# Designing a minibinder against a Xanthomonas DUF1203 protein

The target was a DUF1203 domain-containing protein from Xanthomonas, or possibly one domain of it.

Target sequence: MASFRCVGLPAAPFAPLFDLDDAQLQARHARRLRADSALGYPCRISLEDAQPGEELLLLHYLHQPAQTPYRAAGPIYVRRHVATAAPAPGEVPDAIVRRLISLRGYDAGDMLIAADVQPGERIATAIACAFADPQVRYLHLHHARQGCFACRVEREPGVGIRDWG

Starting binder sequence: QSYYEKKAKKFNKKFKKLQKKKEKVKKKKGKKGAEEEEEAIDKQMEKLLKAQDKFMEAYMRALARGVASDEAIEAEYKALMANL

Co-folded model of the target and the binder:
């Protein structure tokens, strides 16, 4: 079974957004908040839930920038002052494991060719099954209940490096 | 602080300048041309926000492709600013 790597978003693109005032954030359809619970605020940079009291942004993010009908944007949380998650091959972050997950598999043309919904504790198997089809180039995981983008999944090694974003 | 972050801050500064200009125009309410001037500022602010989004998207793509150099960031910044 082919191995995989979950990939967090890079931190640098989001860092300047934390220095915006409320008017600037609102104009970008963004909100600043502080986490009020330990498990309600999954960050897409660190692939961990924010700690209570931590500063977050809720952003409108183009997670699928493709020039296809599957072009899509939606809300994400990002934490301030965190490093991009780099899980080991085959490792699924706990923030993913504890949630119901929608899996979306895309081909080289950014067309959706695989889909599944699984409890996060079973998502590693679903990832492996999706990647058994060589036409599936990369995956997106979404939180199934809210519909929000959670992370990108690449084949290990090197699959999808150009689409990381 | 990355080169991208330095250039991104310039978009923030321009937006704040437009906010101040808009507030100044609002104090002229009822005077000739004030409504048209406010509408022009709103259009400039909208274009600036779209340029900021395009700048961030371009940087994300460059990072994913391993081609995010200071030169590439500067070229993209200049191209977006030229269209404002």

All structures and outcomes here were computed, so gains and losses reflect predictions and not measured affinities.

## The binder's C-terminus and the region near target Ala27

The first variant carried N83Q and was predicted to be level with the starting design, which remained the reference, meaning the best design so far. Binder position 83 lay at the end of helix 3, where neither asparagine nor the longer glutamine made a lasting contact with the target.

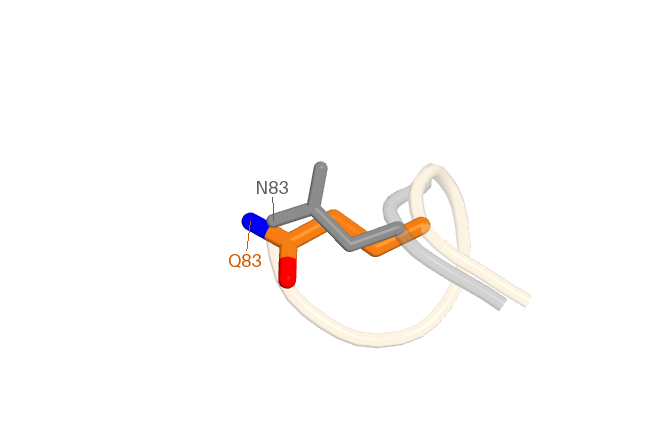
N83Q is shown with the old side chain in gray and the new in orange; target residues, blue in the close-ups, are too distant to appear here. The close-ups each come from a single predicted structure, whose polar contacts are dashed; only those that persist from model to model count as bonds in the text.

Combining F11Y with L49N brought a large predicted loss. In the reference, binder Phe11 in helix 1 had no consistent target contact, while Leu49 in helix 2 rested against target Ala27. Both mutations added polarity, and the variant could not be placed reliably on the target. This pair alone could not show which mutation was responsible.

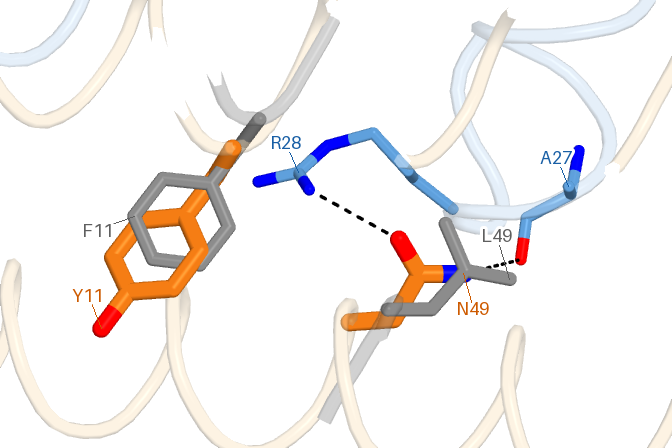
L49N and F11Y are shown with target Ala27 and Arg28.

## Around target Pro10, Pro13 and Pro16

F11Y with L63Y also produced a large predicted loss. Binder Leu63, in helix 2, had covered target Pro10 and Pro13, whereas Tyr63 only grazed target Arg152 and Glu154. The binder shifted: its Met56 left target Pro13, its Leu49 met target Arg28, and its Glu57 met target Leu62 and Pro65. Proline rings offer a nonpolar surface suited to leucine, so uncovering them may have been costly, although F11Y could also have caused the loss.

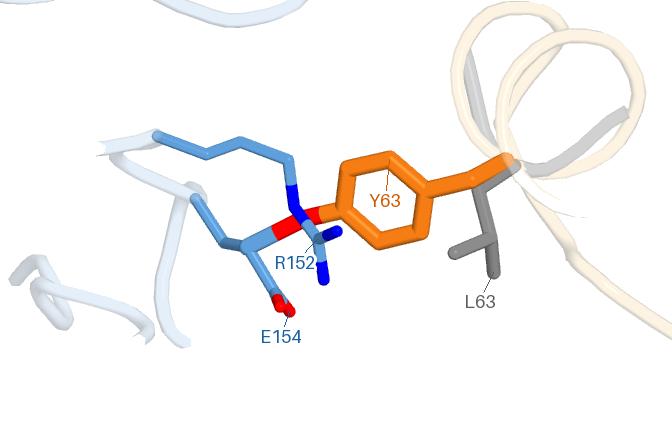
L63Y is shown with target Arg152 and Glu154, with the old binder laid onto the new pose.

Two helix 1 mutations, E5I and K16L, together gave a large predicted loss. Binder Glu5 had lain against target Pro16, but Ile5 only brushed target Ala12 and Ala15. Binder Lys16 had reached target Gln24, while Leu16 found no regular partner. Binder Leu63 also lost target Pro13, and a new hydrogen bond from binder Gln52 to target Arg28 did not compensate. Long charged side chains can pack through their methylene groups, and these branched replacements may have lacked the shape or reach to do so.

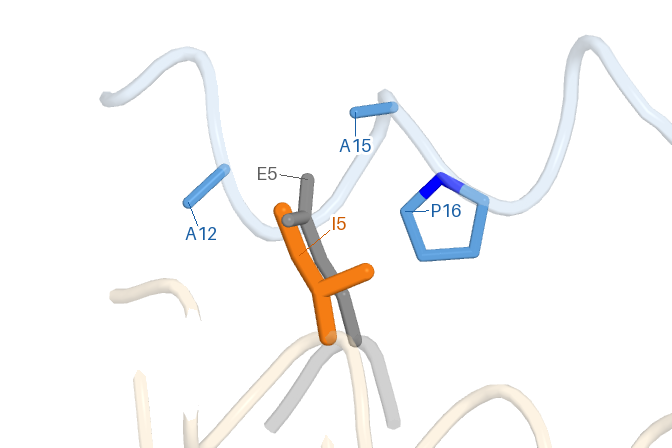
E5I is shown with target Ala12, Ala15 and Pro16.

In helix 2, E57K and Y59R led to a large predicted loss. Binder Tyr59 had packed against target Ala12 and Pro13, and binder Glu57 had lightly touched target Leu62 and Arg71. No dependable binding arrangement emerged for the variant. Arginine may have replaced the aromatic ring poorly, or lysine may have been repelled by target Arg71, but neither mutation was tested alone.

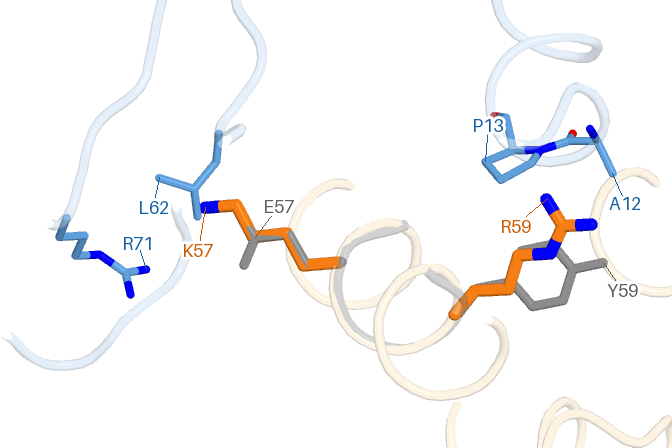
Y59R and E57K are shown with target Ala12, Pro13, Leu62 and Arg71, with the variant laid onto the reference pose.

A64Q left the prediction essentially unchanged and was not kept. Binder Ala64, in helix 2, had no stable contact, and glutamine only just reached target Arg152, apparently too lightly to matter.

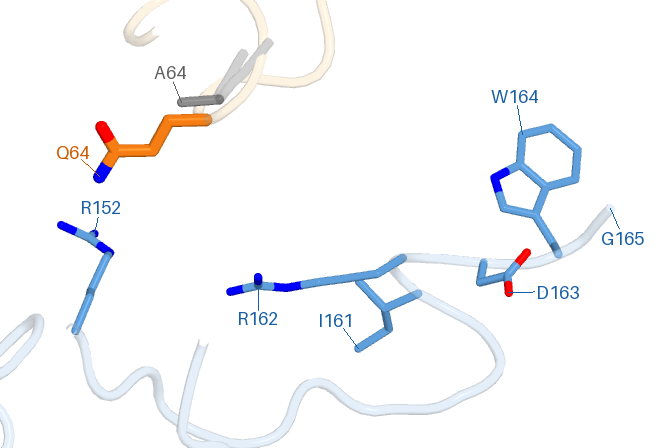
A64Q is shown with target Arg152 and the stretch from Ile161 to Gly165.

For Q52Y with L63P, the result was a large predicted loss. Binder Gln52 had skimmed target Arg28, and binder Leu63 had sat on target Pro10 and Pro13; the variant's placement was too uncertain to assign new contacts. Proline lacks the backbone amide hydrogen that a helix uses, so L63P plausibly disturbed helix 2 as well as removing the leucine, though the pair did not isolate that effect.

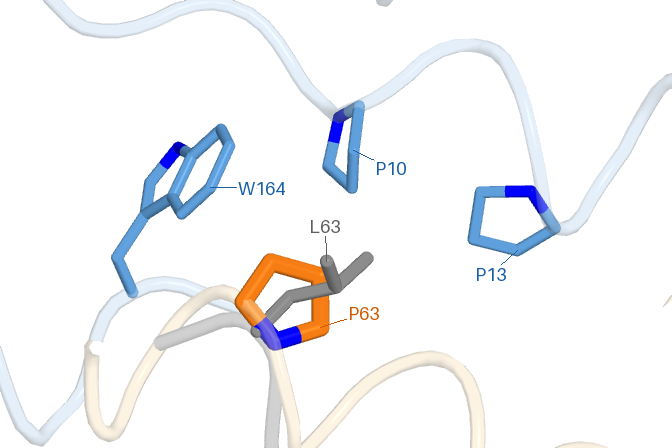
L63P is shown with target Pro10, Pro13 and Trp164, with the variant laid onto the reference pose.

K16N and Q52E gave a predicted loss, leaving the starting design as the reference. Binder Asn16 did not retain lysine's contact with target Gln24. The binder adopted a different pose, in which its Glu52 lay on target Pro13 instead of near target Arg28. An acid placed near an arginine might be expected to form a salt bridge, but none appeared for Glu52.

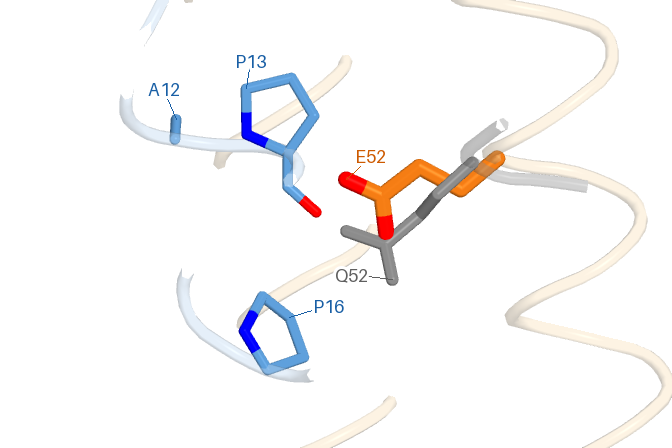
Q52E is shown with target Ala12, Pro13 and Pro16, with the old binder laid onto the new pose.

## Around target Gln24 and Arg28

L49N with A64R yielded a predicted gain, and this variant became the reference. Binder position 49 exchanged packing on target Ala27 for packing on target Arg28, whose polar end may suit an amide. Binder Arg64, unlike the alanine it replaced, came close to target Arg152, a pairing of like charges that did not explain a gain. Elsewhere, binder Asn12 formed a hydrogen bond to the backbone of target Pro16, and binder Met56 lost target Leu17. Neither mutation could be credited alone, but L49N was evidently acceptable in this combination.

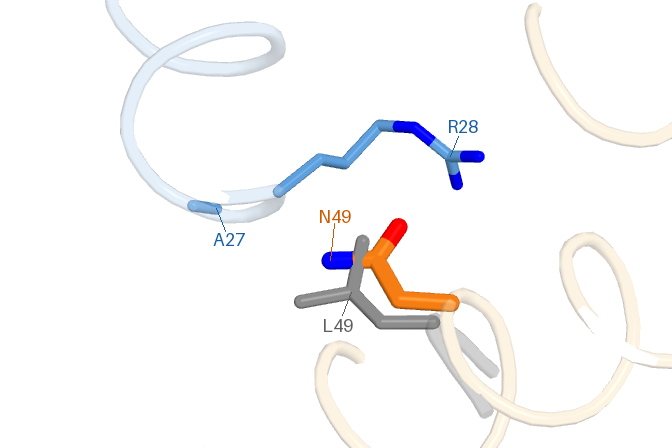
L49N is shown with target Ala27 and Arg28.

Adding F15L and Q19V in helix 1 brought another predicted gain, and both were carried forward. Binder Phe15 had contacted target Gln24, whereas Leu15 fitted against target Leu20, Gln24 and Arg28. Binder Val19 gave up glutamine's hydrogen bond to target Asp21 and leaned on target Gln24, as did binder Lys16. New hydrogen bonds joined binder Glu46 to target His29 and binder Asn49 to the backbone of target Ala27. Together, the smaller side chains may have let the helices settle more closely onto the target.

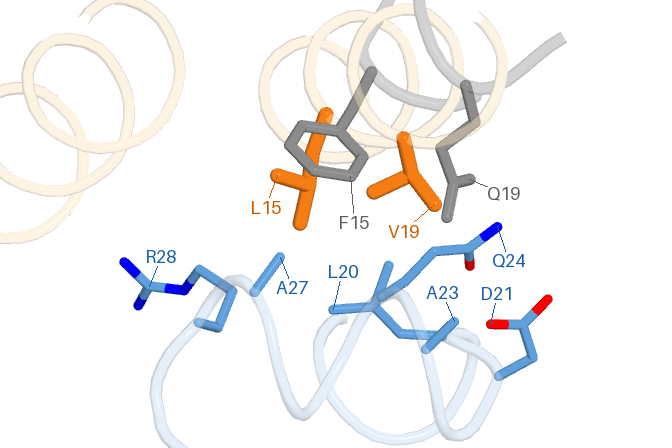
F15L and Q19V are shown with target Leu20, Asp21, Ala23, Gln24, Ala27 and Arg28.

## The binder's N-terminus at target Ala12 and Pro13

The variant with Y4F and E46D showed a predicted loss against the updated reference. Binder Phe4 kept tyrosine's packing on target Ala12 and Pro13, but binder Asp46 lost glutamate's hydrogen bond to target His29. Aspartate is one methylene shorter and probably could not reach, although removal of the tyrosine hydroxyl may also have contributed.

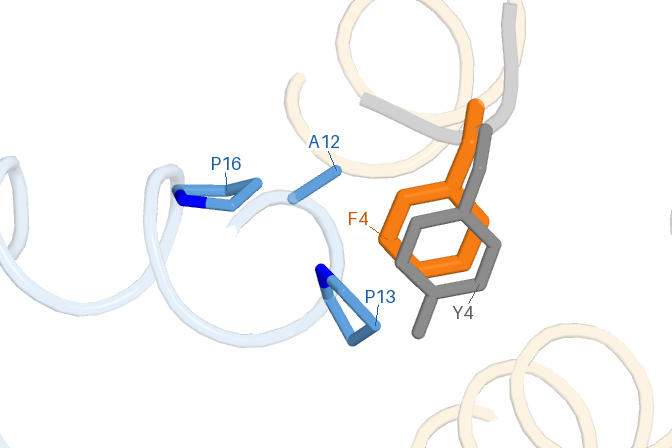
Y4F is shown with target Ala12, Pro13 and Pro16.

On its own, Y4K caused a large predicted loss. Binder Tyr4 had covered target Ala12 and Pro13, and with lysine there the binder had no well-defined placement. A flexible, charged chain was probably a poor substitute for a broad ring on this nonpolar patch.

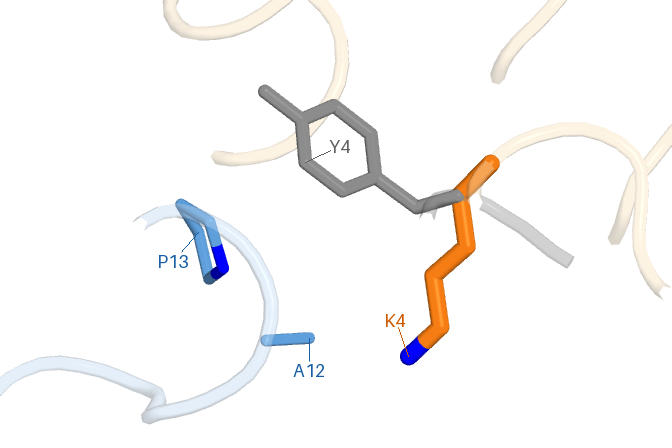
Y4K is shown with target Ala12 and Pro13, with the variant laid onto the reference pose.

## From target Leu17 to Arg28

Q52Y alone delivered a predicted gain and joined the reference. Binder Gln52 had by then been both hydrogen bonding to and packing against target Arg28. Tyrosine surrendered the hydrogen bond but spanned target Leu17 and Arg28, suggesting that its larger surface was worth more here. Binder Tyr4, Met56 and Leu63 gained contacts with target Pro16, Leu17 and Pro13, respectively, while binder Glu5, Glu46 and Met56 lost those with target Ala12, His29 and Tyr61. The result pointed to L63P as the likelier cause of the earlier paired loss, although the reference had since changed.

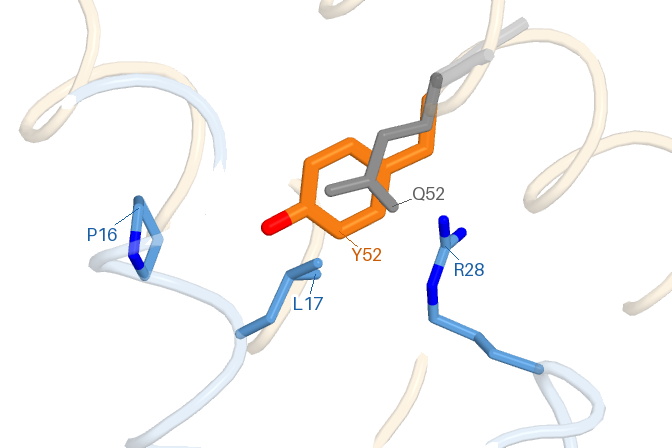
Q52Y is shown with target Pro16, Leu17 and Arg28.

E23K made no appreciable predicted difference and was not retained. Glutamate and lysine at this binder position in helix 1 both only brushed target Ala23, consistent with a peripheral site where charge mattered little.

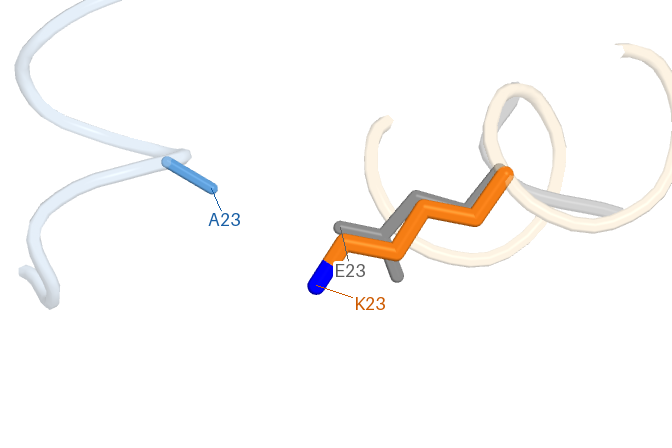
E23K is shown with target Ala23.

With F11Y as the sole mutation, the predicted loss was large. Binder Phe11 had no persistent target contact, whereas Tyr11 packed against target Arg28 and hydrogen bonded to it. However, binder Leu15 lost its packing on that arginine, binder Asn49 lost its hydrogen bond to it, and binder Glu5 left target Pro16. Binder Met45 gained target Ala27 and binder Tyr52 bonded to the backbone of target Pro13, while binder Lys54 approached the like charge of target Arg71. The hydroxyl may have competed for target Arg28 or disturbed the binder's own packing. F11Y thus became a plausible contributor to both earlier losses that included it.

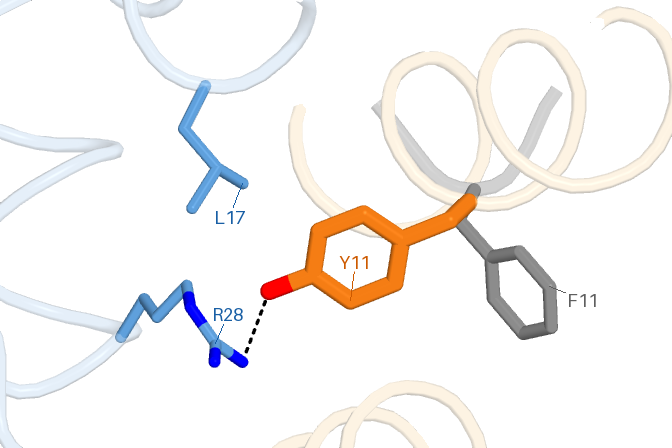
F11Y is shown with target Leu17 and Arg28.

## The whole interface

The best design overall carried F15L, Q19V, L49N, Q52Y and A64R. It showed a large predicted gain over the start, and its interface was modelled with confidence.

Final binder sequence: QSYYEKKAKKFNKKLKKLVKKKEKVKKKKGKKGAEEEEEAIDKQMEKLNKAYDKFMEAYMRALRRGVASDEAIEAEYKALMANL

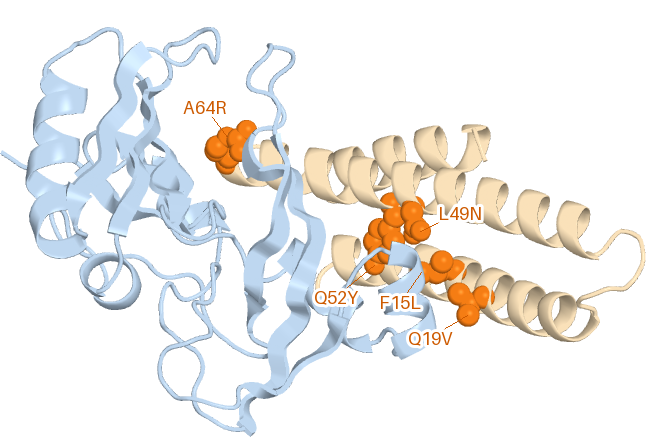
The final complex is shown with the target in pale blue, the binder in pale orange and the side chains that differ from the start as orange spheres.

The predictions favored nonpolar cover over the target's proline-rich stretch from Pro10 to Leu17. The binder supplied it through aromatic Tyr4 and Tyr59, flexible Met56 and Met60, and Leu63, with Glu5 and Ala8 against target Pro16. Of these, only binder Tyr4 was tested by a single mutation, and Ala8 and both methionines were never varied.

Around target Gln24 and Arg28, the favored binder combined compact aliphatic side chains at 15 and 19, a hydrogen-bonding asparagine at 49 and tyrosine at 52. It retained its Asn12 hydrogen bonds, its long Lys16 and the salt bridge from its Asp53 to target Arg28. Binder Arg64 lay against target Trp164, though its separate value was unknown, while the changes tried at binder positions 23 and 83 were neutral.

The predictions most clearly disfavored lysine at binder position 4 and tyrosine in place of binder Phe11. With less certainty, because those mutations came in pairs, they also argued against tyrosine or proline at binder position 63, positive charges at 57 and 59, isoleucine at 5, glutamate at 52, shorter side chains at 16, and the combination of Y4F with E46D.